User: I'd like to understand what makes a small binder better against one particular target, the YchJ-like middle NTF2-like domain-containing protein from Gammaproteobacteria. The sequence may be just one domain of it.
Target: MLKEVYCPCTQERLYHNCCQPYHNYTKRPNSAEQLMRSRYSAYALNLIDYIIKTWDPSTCPHFSTNKTHNTQWVKLIINRSWENKATHEAFVDFDAFYEQEGQMHRMHEISRFTKKDGGWLYLDGKVS
Starting binder, 64 residues: LKEEIKKVLDKLPPEKAKEAIKMFREQFPNLKMGEKGLKILARFLTYYFIFYINGLEMEYFFHQ

The predicted pose of the binder on its target:
């Protein structure tokens, strides 16, 4: 169920050279930005197990994996990212664009990530 | 904080916004809506919205 050859997070790099190694667990993201990109691609490709496994258990809600509808994620723009080394937290400010019922929508989020046991996990985010 | 909550609710169709509030009240029936309660609501609504746009249904939000 993969898109053509380009990775959703860039639309410029081939999937197998971009996010696929993260999605098949042969590589781990080295930064919050890379984790965020891999999670965006996972949402776009409906790889829900990856979303759950990369979500900090203390903040991950319970949800049904049964899809009620499909959303076409069109474009991702990372505006900035930064790290607070004192707290081992990182942030990614991004805009994601999706199509729903023939209309284009923009989601803006500042996502927060933590590093545990040498790996990055999604904590939460603020959407606007 | 109340502004953050309003922004998320405004992104939902009216019926989904009502459903989200109903679901929140059912999961947190005794929660007082002070500063802590509003923070929990804001996070709940944010996840409800994210799952809504991805076609996923949130079943349970952790209680703390």
């Amino acid at each position: 169920m993969l898109k053509e050859v380009y990775c959703p997070c860039t639309q410029e790099r081939l999937y197998h050279n971009c996010c696929q190694p993260y999605h098949n667990y042969t590589k781990r993201p080295n930064s919050a930005e890379q984790l965020m990109r891999s999670r965006y691609s996972a949402y776009a490709l409906n790889l829900i197990d990856y979303i759950i496994k990369t979500w900090d258990p203390s903040t991950c809600p319970h949800f049904s994996t049964n899809k009620t509808h499909n959303t076409q994620w069109v474009k991702l723009i990372i505006n900035r990212s930064w790290e607070n080394k004192a707290t081992h937290e990182a942030f990614v400010d991004f805009d994601a664009f999706y199509e729903q019922e023939g209309q284009m929508h923009r989601m803006h989020e500042i996502s927060r990530f933590t590093k545990k046991d040498g790996g990055w996990l999604y904590l939460d985010g603020k959407v606007s | 904080l109340k502004e953050e909550i309003k922004k998320v609710l405004d992104k939902l169709p009216p019926e989904k916004a009502k459903e989200a509030i109903k679901m929140f009240r059912e999961q947190f029936p005794n929660l007082k809506m002070g500063e802590k309660g509003l923070k929990i609501l804001a996070r709940f609504l944010t996840y409800y919205f994210i799952f809504y746009i991805n076609g996923l249904e949130m079943e349970y939000f952790f209680h703390q």
How does this starting design sit?

Model: Mostly through its third helix and the loop that follows. On that helix, the binder's Tyr47 and Phe51 pack on the target's Trp55 and Pro61, Phe49 packs on Met107 and Val127, and Arg43 forms a salt bridge with Asp124. Asn54, at the helix end, meets Tyr43 and Trp73. The loop then runs along target residues 62 to 68, pairing backbone to backbone through Gly55, Glu57, Glu59 and Tyr60. From helix 1, Lys11 reaches Val127 and Ser128. Keep in mind that no one has measured any of this: the structures are predicted, and the binding outcomes are judged from how those predicted interfaces score.

User: Does Ala42→Leu/Phe49→Tyr leave binding unchanged?

Model: Both residues are on helix 3. Ala42 has no steady target contact, while Phe49 packs on the target's Met107 and Val127. No, predicted binding goes up, and this mutant becomes the running best. Tyr49 keeps the same two neighbours and Leu42 still touches nothing steadily, so the contacts don't explain the gain, nor can it be assigned to either substitution.

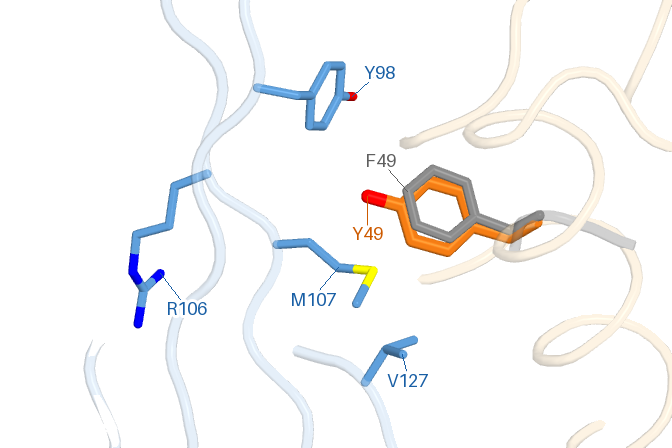
Close-up of Phe49→Tyr, with the old side chain in gray, the new one in orange and the target's Tyr98, Arg106, Met107 and Val127 in blue. Dashes in these pictures mark polar contacts in a single prediction; the text counts only contacts that most of the models share.

User: If you have time, could you check for me whether Phe62→Tyr gives the target a stronger partner than the running best?

Model: Phe62 is near the end of the binder's loop, only grazing the target's Ser58, Thr59 and Cys60. No, the mutant is predicted to be an equivalent partner, and the running best stays. Tyr62 grazes the same three residues. With so little contact at stake, one added hydroxyl probably has little to act on.

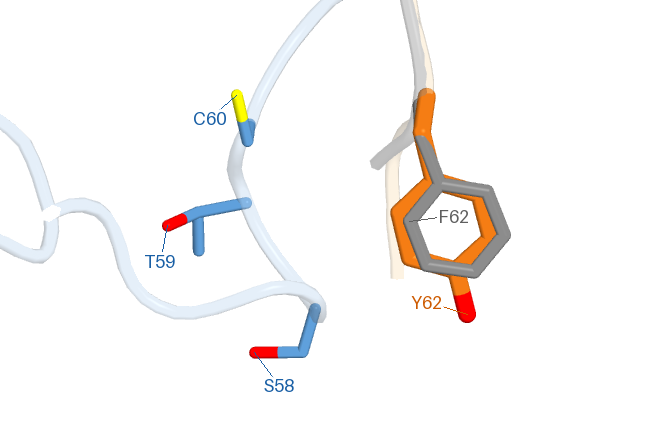
Close-up of Phe62→Tyr beside the target's Ser58, Thr59 and Cys60.

User: Can Ile53→Thr/Leu56→Lys/Glu59→Gln/Tyr60→Arg be regarded as beneficial for engagement of the target?

Model: Ile53, on helix 3, packs on the target's Trp73, Tyr98 and Met107, and its backbone hydrogen-bonds to His69 and Thr71. In the loop, Leu56 packs on Ile48, Phe63 and Lys67, while Glu59 and Tyr60 pair with His62 through their backbones. No, the mutant is predicted to be strongly detrimental, so it is dropped. The model no longer settles on a binding arrangement. Swapping nonpolar Ile53 and Leu56 for polar side chains is a likely contributor, with Lys56 also placed near the target's Lys67, but the four substitutions can't be separated.

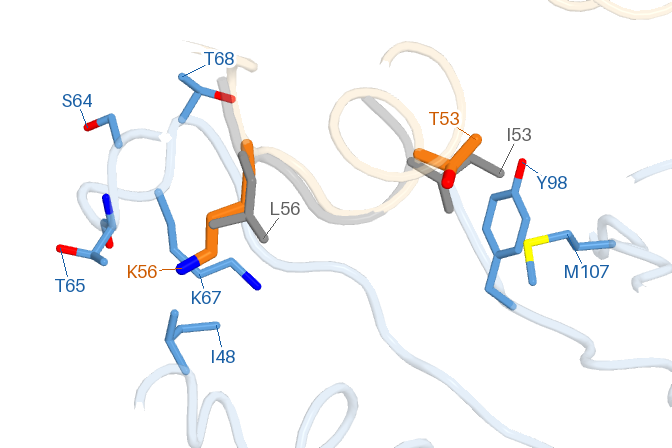
Close-up of Ile53→Thr and Leu56→Lys, the mutant laid onto the earlier design's pose, with the target's Ile48, Ser64, Thr65, Lys67, Thr68, Tyr98 and Met107.

User: How does Glu59→Tyr alter the way the binder recognises the target?

Model: Glu59 pairs with the target's His62 backbone to backbone, and packs on His62, Phe63 and Ser64. Predicted recognition is unchanged, and the running best stays. Tyr59 keeps every one of those contacts. Since the hydrogen bond comes from the backbone, the position can probably accept quite different side chains.

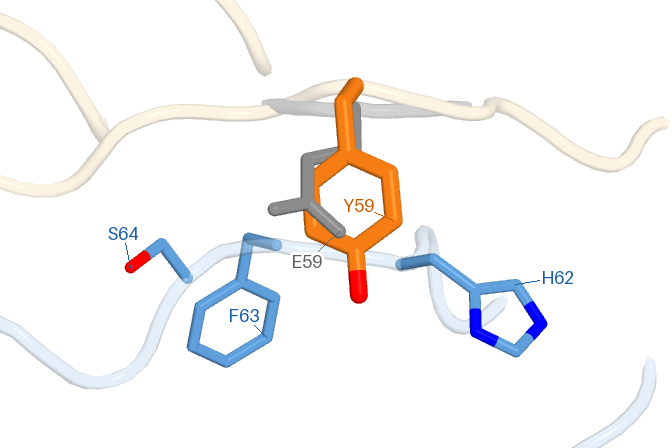
Close-up of Glu59→Tyr beside the target's His62, Phe63 and Ser64.

User: Does Asn54→Tyr/Gln64→Ser leave binding unchanged?

Model: Asn54 packs on the target's Tyr43 and Trp73, hydrogen-bonds to Trp73, and has a backbone hydrogen bond to Lys67. Gln64, at the binder's tail, hydrogen-bonds to Ser58 and packs on Thr59. No, predicted binding goes down, and the mutant is set aside. Tyr54 adds packing on Met107 but loses the hydrogen bond to Trp73, and Ser64 merely grazes Ser58. Nearby, Ile53 loses its hydrogen bond to His69. The larger side chain at 54 may be disturbing its surroundings, though the change at 64 could share the blame.

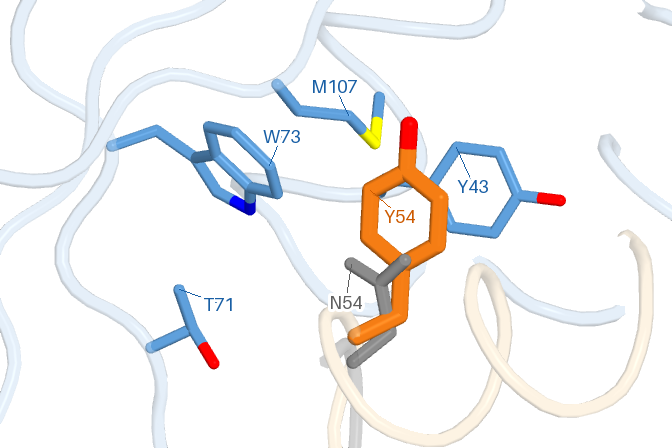
Close-up of Asn54→Tyr beside the target's Tyr43, Thr71, Trp73 and Met107.

User: Could you also check whether Gly55→Tyr/Phe62→Thr gives the target a stronger partner than the running best?

Model: Gly55, where helix 3 gives way to the loop, pairs backbone to backbone with the target's Thr68. Phe62 only grazes Ser58, Thr59 and Cys60. No, the mutant is predicted to be a far weaker partner, and the running best stays. No reliable binding arrangement comes out of the model. A bulky side chain in place of glycine, so close to the target's backbone, is the likelier culprit, but the pair was tested only together.

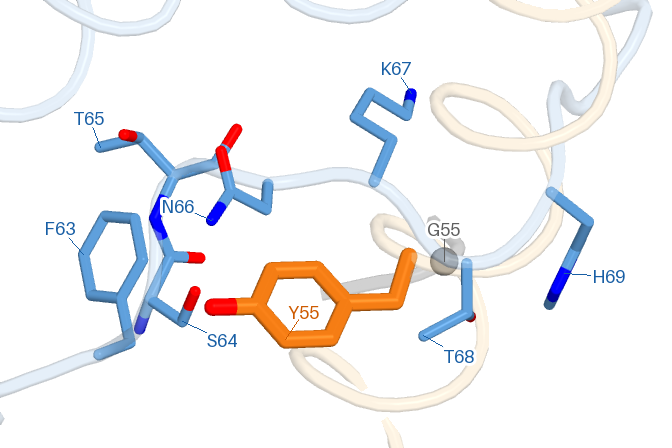
Close-up of Gly55→Tyr, the mutant laid onto the earlier design's pose, with the target's Phe63, Ser64, Thr65, Asn66, Lys67, Thr68 and His69.

User: Can Ile40→Phe/Tyr49→Phe/Met58→Phe/Tyr60→Asp be regarded as beneficial?

Model: Ile40 has no steady target contact. Tyr49 packs on the target's Met107 and Val127, Met58 on Pro61, and Tyr60 on His62, which it also pairs with through its backbone. No, the mutant is predicted to be detrimental, and it isn't kept. The binding arrangement becomes uncertain, so there are no new contacts to trust. Trading the aromatic Tyr60 for a small charged residue may hurt, but nothing here isolates it.

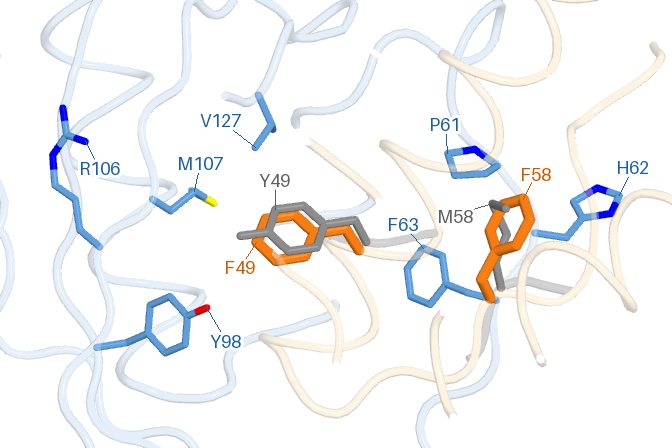
Close-up of Tyr49→Phe and Met58→Phe, with the target's Pro61, His62, Phe63, Tyr98, Arg106, Met107 and Val127.

User: How does Tyr49→Asp, on its own, alter the way the binder recognises the target?

Model: Tyr49 is the helix 3 residue packed on the target's Met107 and Val127. Predicted recognition worsens, and the running best stays. The model loses confidence in how the two proteins fit together. As this is a single substitution, the effect belongs to it: a negative charge is probably a poor replacement for an aromatic ring against two nonpolar side chains.

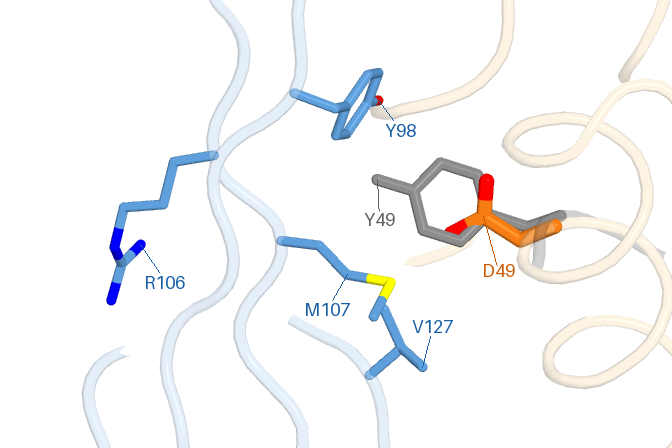
Close-up of Tyr49→Asp beside the target's Tyr98, Arg106, Met107 and Val127.

User: Does Tyr49→Phe/Ile50→Met/Asn54→Trp/Phe62→Gly leave binding unchanged?

Model: Tyr49 and Ile50 both pack on the target's Val127, Tyr49 on Met107 too. Asn54 sits against Tyr43 and Trp73, and Phe62 makes only slight contact. No, predicted binding goes down, and the running best stays. Phe49 and Met50 keep their predecessors' contacts. Trp54 keeps its packing but loses the hydrogen bond to Trp73, and Ile53 again loses its hydrogen bond to His69. Bulk at 54 is a plausible cause, but not an isolated one.

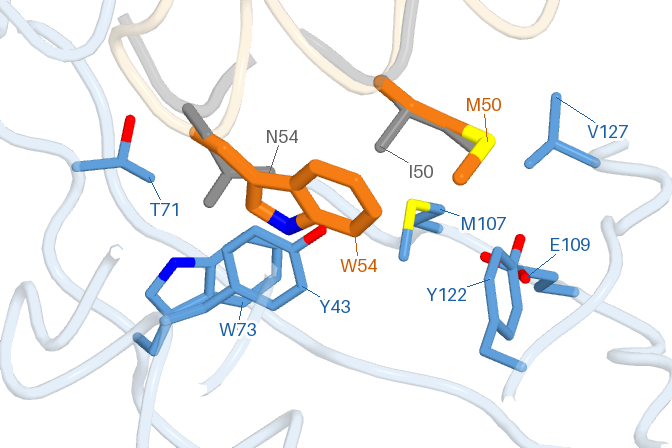
Close-up of Asn54→Trp and Ile50→Met, with the target's Tyr43, Thr71, Trp73, Met107, Glu109, Tyr122 and Val127.

User: Would Tyr47→Phe give the target a stronger partner than the running best?

Model: Tyr47 packs on the target's Trp55, Pro61 and Asp124, and its side chain hydrogen-bonds to the backbone of Leu123. Yes, a far stronger partner by prediction, and this mutant becomes the running best. Phe47 can't make that hydrogen bond, but it keeps the packing and adds Thr59 and Tyr122. A wholly nonpolar ring seems to suit this spot better than one carrying a hydroxyl.

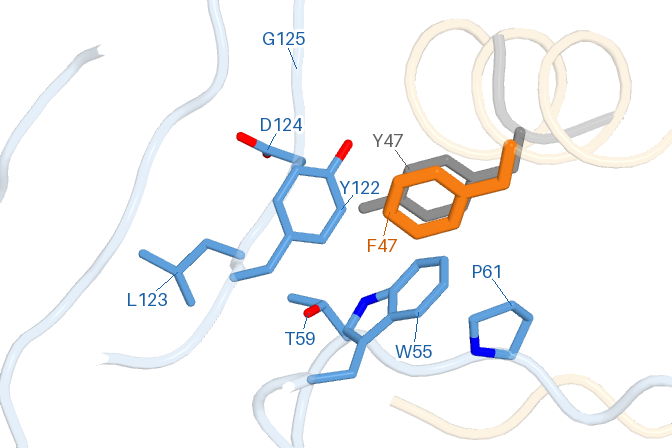
Close-up of Tyr47→Phe beside the target's Trp55, Thr59, Pro61, Tyr122, Leu123, Asp124 and Gly125.

User: Can Phe51→His/Glu59→Arg be regarded as beneficial for engagement of the target?

Model: Phe51 packs on the target's Trp55, Pro61 and Phe63, one helical turn along from Phe47. Glu59 pairs with His62 and packs on Phe63 and Ser64. No, the mutant is predicted to be strongly detrimental, and it is dropped. The binder is modelled in a different pose, with His51 on Leu47 and the backbone of Asn46, and Arg59 in a salt bridge with Asp49. Losing a nonpolar ring at 51 may have loosened the original fit, though Arg59 could equally have drawn the binder away.

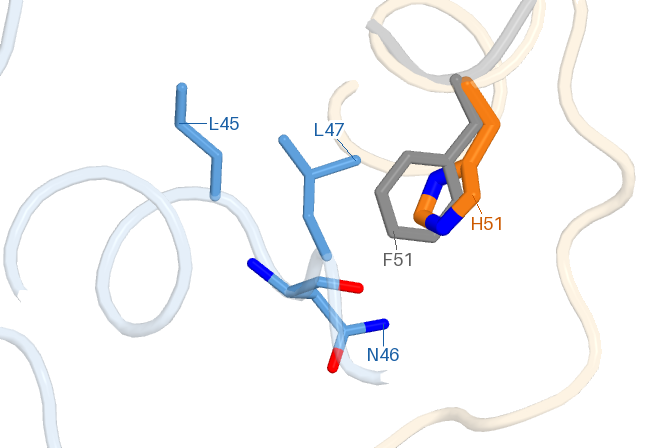
Close-up of Phe51→His, the old binder laid onto the new pose, with the target's Leu45, Asn46 and Leu47.

User: How does Glu4→Asp alter the way the binder recognises the target?

Model: Glu4, on helix 1, forms a salt bridge with the target's Lys126. Predicted recognition is unchanged, and the running best stays. Asp4 keeps the salt bridge, as expected when one acidic residue replaces another.

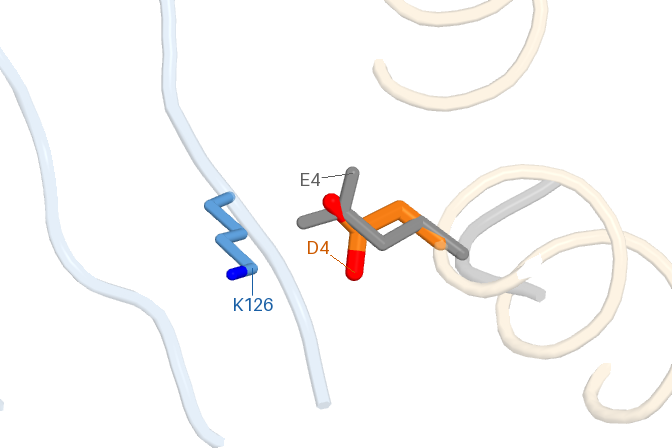
Close-up of Glu4→Asp beside the target's Lys126.

User: Does Arg43→Ile/Tyr49→Trp/Asn54→Gln/Glu57→Gln leave binding unchanged?

Model: Arg43 has a salt bridge with the target's Asp124, though it also lies near the like-charged Arg112. Tyr49 packs on Val127, Asn54 on Tyr43 and Trp73, and Glu57 on Thr68, with backbone pairing to Ser64. No, predicted binding goes down by a large margin, and the running best stays. Ile43 hardly meets Asp124, whereas Trp49 and Gln54 keep their contacts and Gln57 keeps its backbone pairing. The lost salt bridge is the clearest candidate, but it remains one change among four.

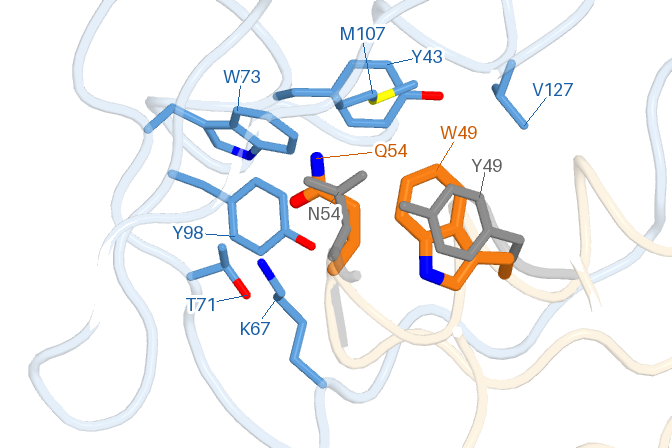
Close-up of Asn54→Gln and Tyr49→Trp, with the target's Tyr43, Lys67, Thr71, Trp73, Tyr98, Met107 and Val127.

User: And does Phe47→His give the target a stronger partner than the running best?

Model: Phe47 packs on the target's Trp55, Thr59, Pro61, Tyr122 and Asp124. No, a far weaker one by prediction, so Phe47 stays. His47 holds on to only Trp55 and Pro61. It is still aromatic, but more polar and smaller, which probably suits these surroundings less well.

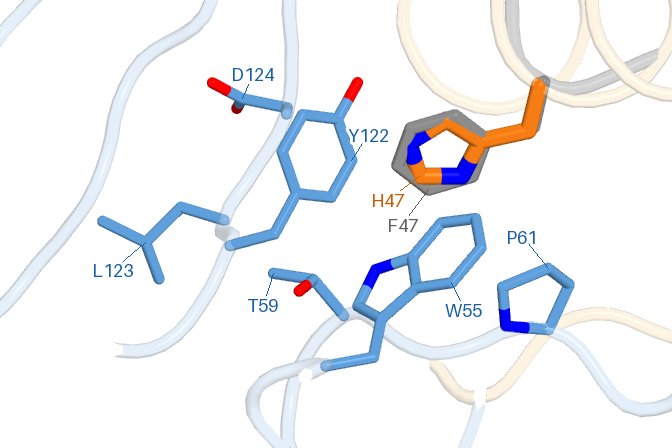
Close-up of Phe47→His beside the target's Trp55, Thr59, Pro61, Tyr122, Leu123 and Asp124.

User: Can Glu4→Leu/Gln27→Met/Asn54→Val/Met58→Ile be regarded as beneficial?

Model: Glu4 holds its salt bridge with the target's Lys126, and Gln27, on helix 2, has no steady contact. Asn54 packs on Tyr43 and Trp73 and hydrogen-bonds to Trp73, while Met58 packs on Pro61. Yes, the mutant is predicted to be beneficial, and it becomes the running best. It does so despite losing the salt bridge and the hydrogen bond to Trp73. Val54 and Ile58 keep their packing, and the binder's Phe61 now packs on Pro61. A compact nonpolar residue may suit position 54, but the four substitutions share the credit.

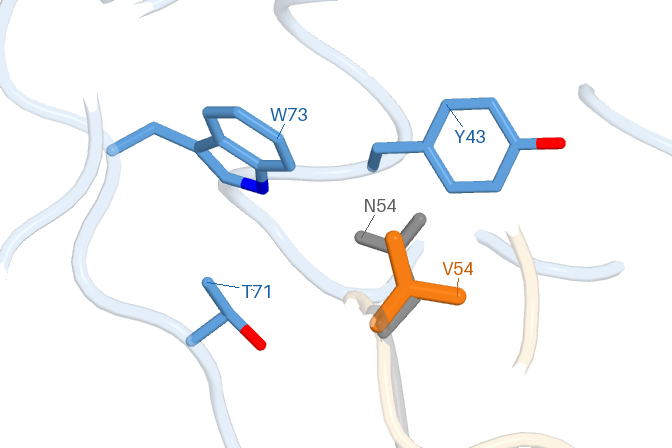
Close-up of Asn54→Val beside the target's Tyr43, Thr71 and Trp73.

User: How does Lys11→Gln/Tyr49→Phe alter the way the binder recognises the target?

Model: Lys11 packs on the target's Val127 and Ser128, and its side chain hydrogen-bonds to Ser128's backbone. Tyr49 packs on Val127. Predicted recognition is unchanged, and the running best stays. Gln11 only grazes the target, while Phe49 keeps its packing. The contacts lost at 11 seem to matter little, unless Phe49 makes up for them.

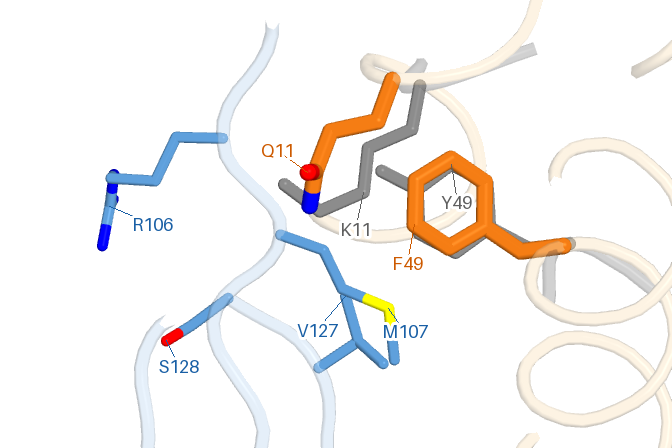
Close-up of Lys11→Gln and Tyr49→Phe, with the target's Arg106, Met107, Val127 and Ser128.

User: So which design comes out on top, and what does this target want from a binder?

Model: The best is the mutant that brought in Leu4, Met27, Val54 and Ile58, on top of Leu42, Phe47 and Tyr49. It is predicted to bind far better than the starting design.
Final binder: LKELIKKVLDKLPPEKAKEAIKMFREMFPNLKMGEKGLKILLRFLTFYYIFYIVGLEIEYFFHQ

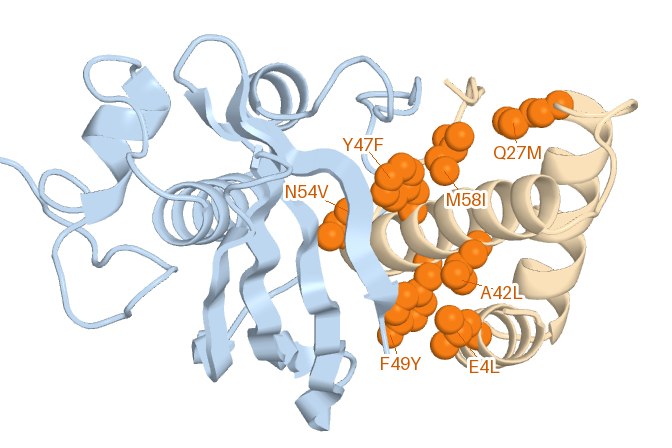
The whole final complex, target in pale blue and binder in pale orange, with the side chains that differ from the start shown as orange spheres.

The predictions favor a nonpolar helix face followed by a loop that pairs with the target's backbone. Position 47 gives the clearest lesson: against Trp55, Pro61 and Tyr122, Phe is favored over both Tyr and His. Position 49 wants an aromatic ring near Val127. Asp alone does harm there, while Tyr and Phe were never cleanly separated. Phe51, Ile53 and Leu56 are best kept nonpolar, though their polar replacements failed only in company.

At 54, compact Val sits in the best design, while Tyr, Trp and Gln all appeared in weaker mutants, always alongside other changes. Gly55 is worth keeping where the backbones run close, and so is Arg43 opposite Asp124, with the same caution. Position 59 accepts Glu or Tyr. The salt bridge from position 4 looks dispensable, since the best design lacks it. Above all, avoid putting charge or extra polarity where the target offers nonpolar side chains, and don't assume that one more hydrogen bond is worth more than a good nonpolar fit.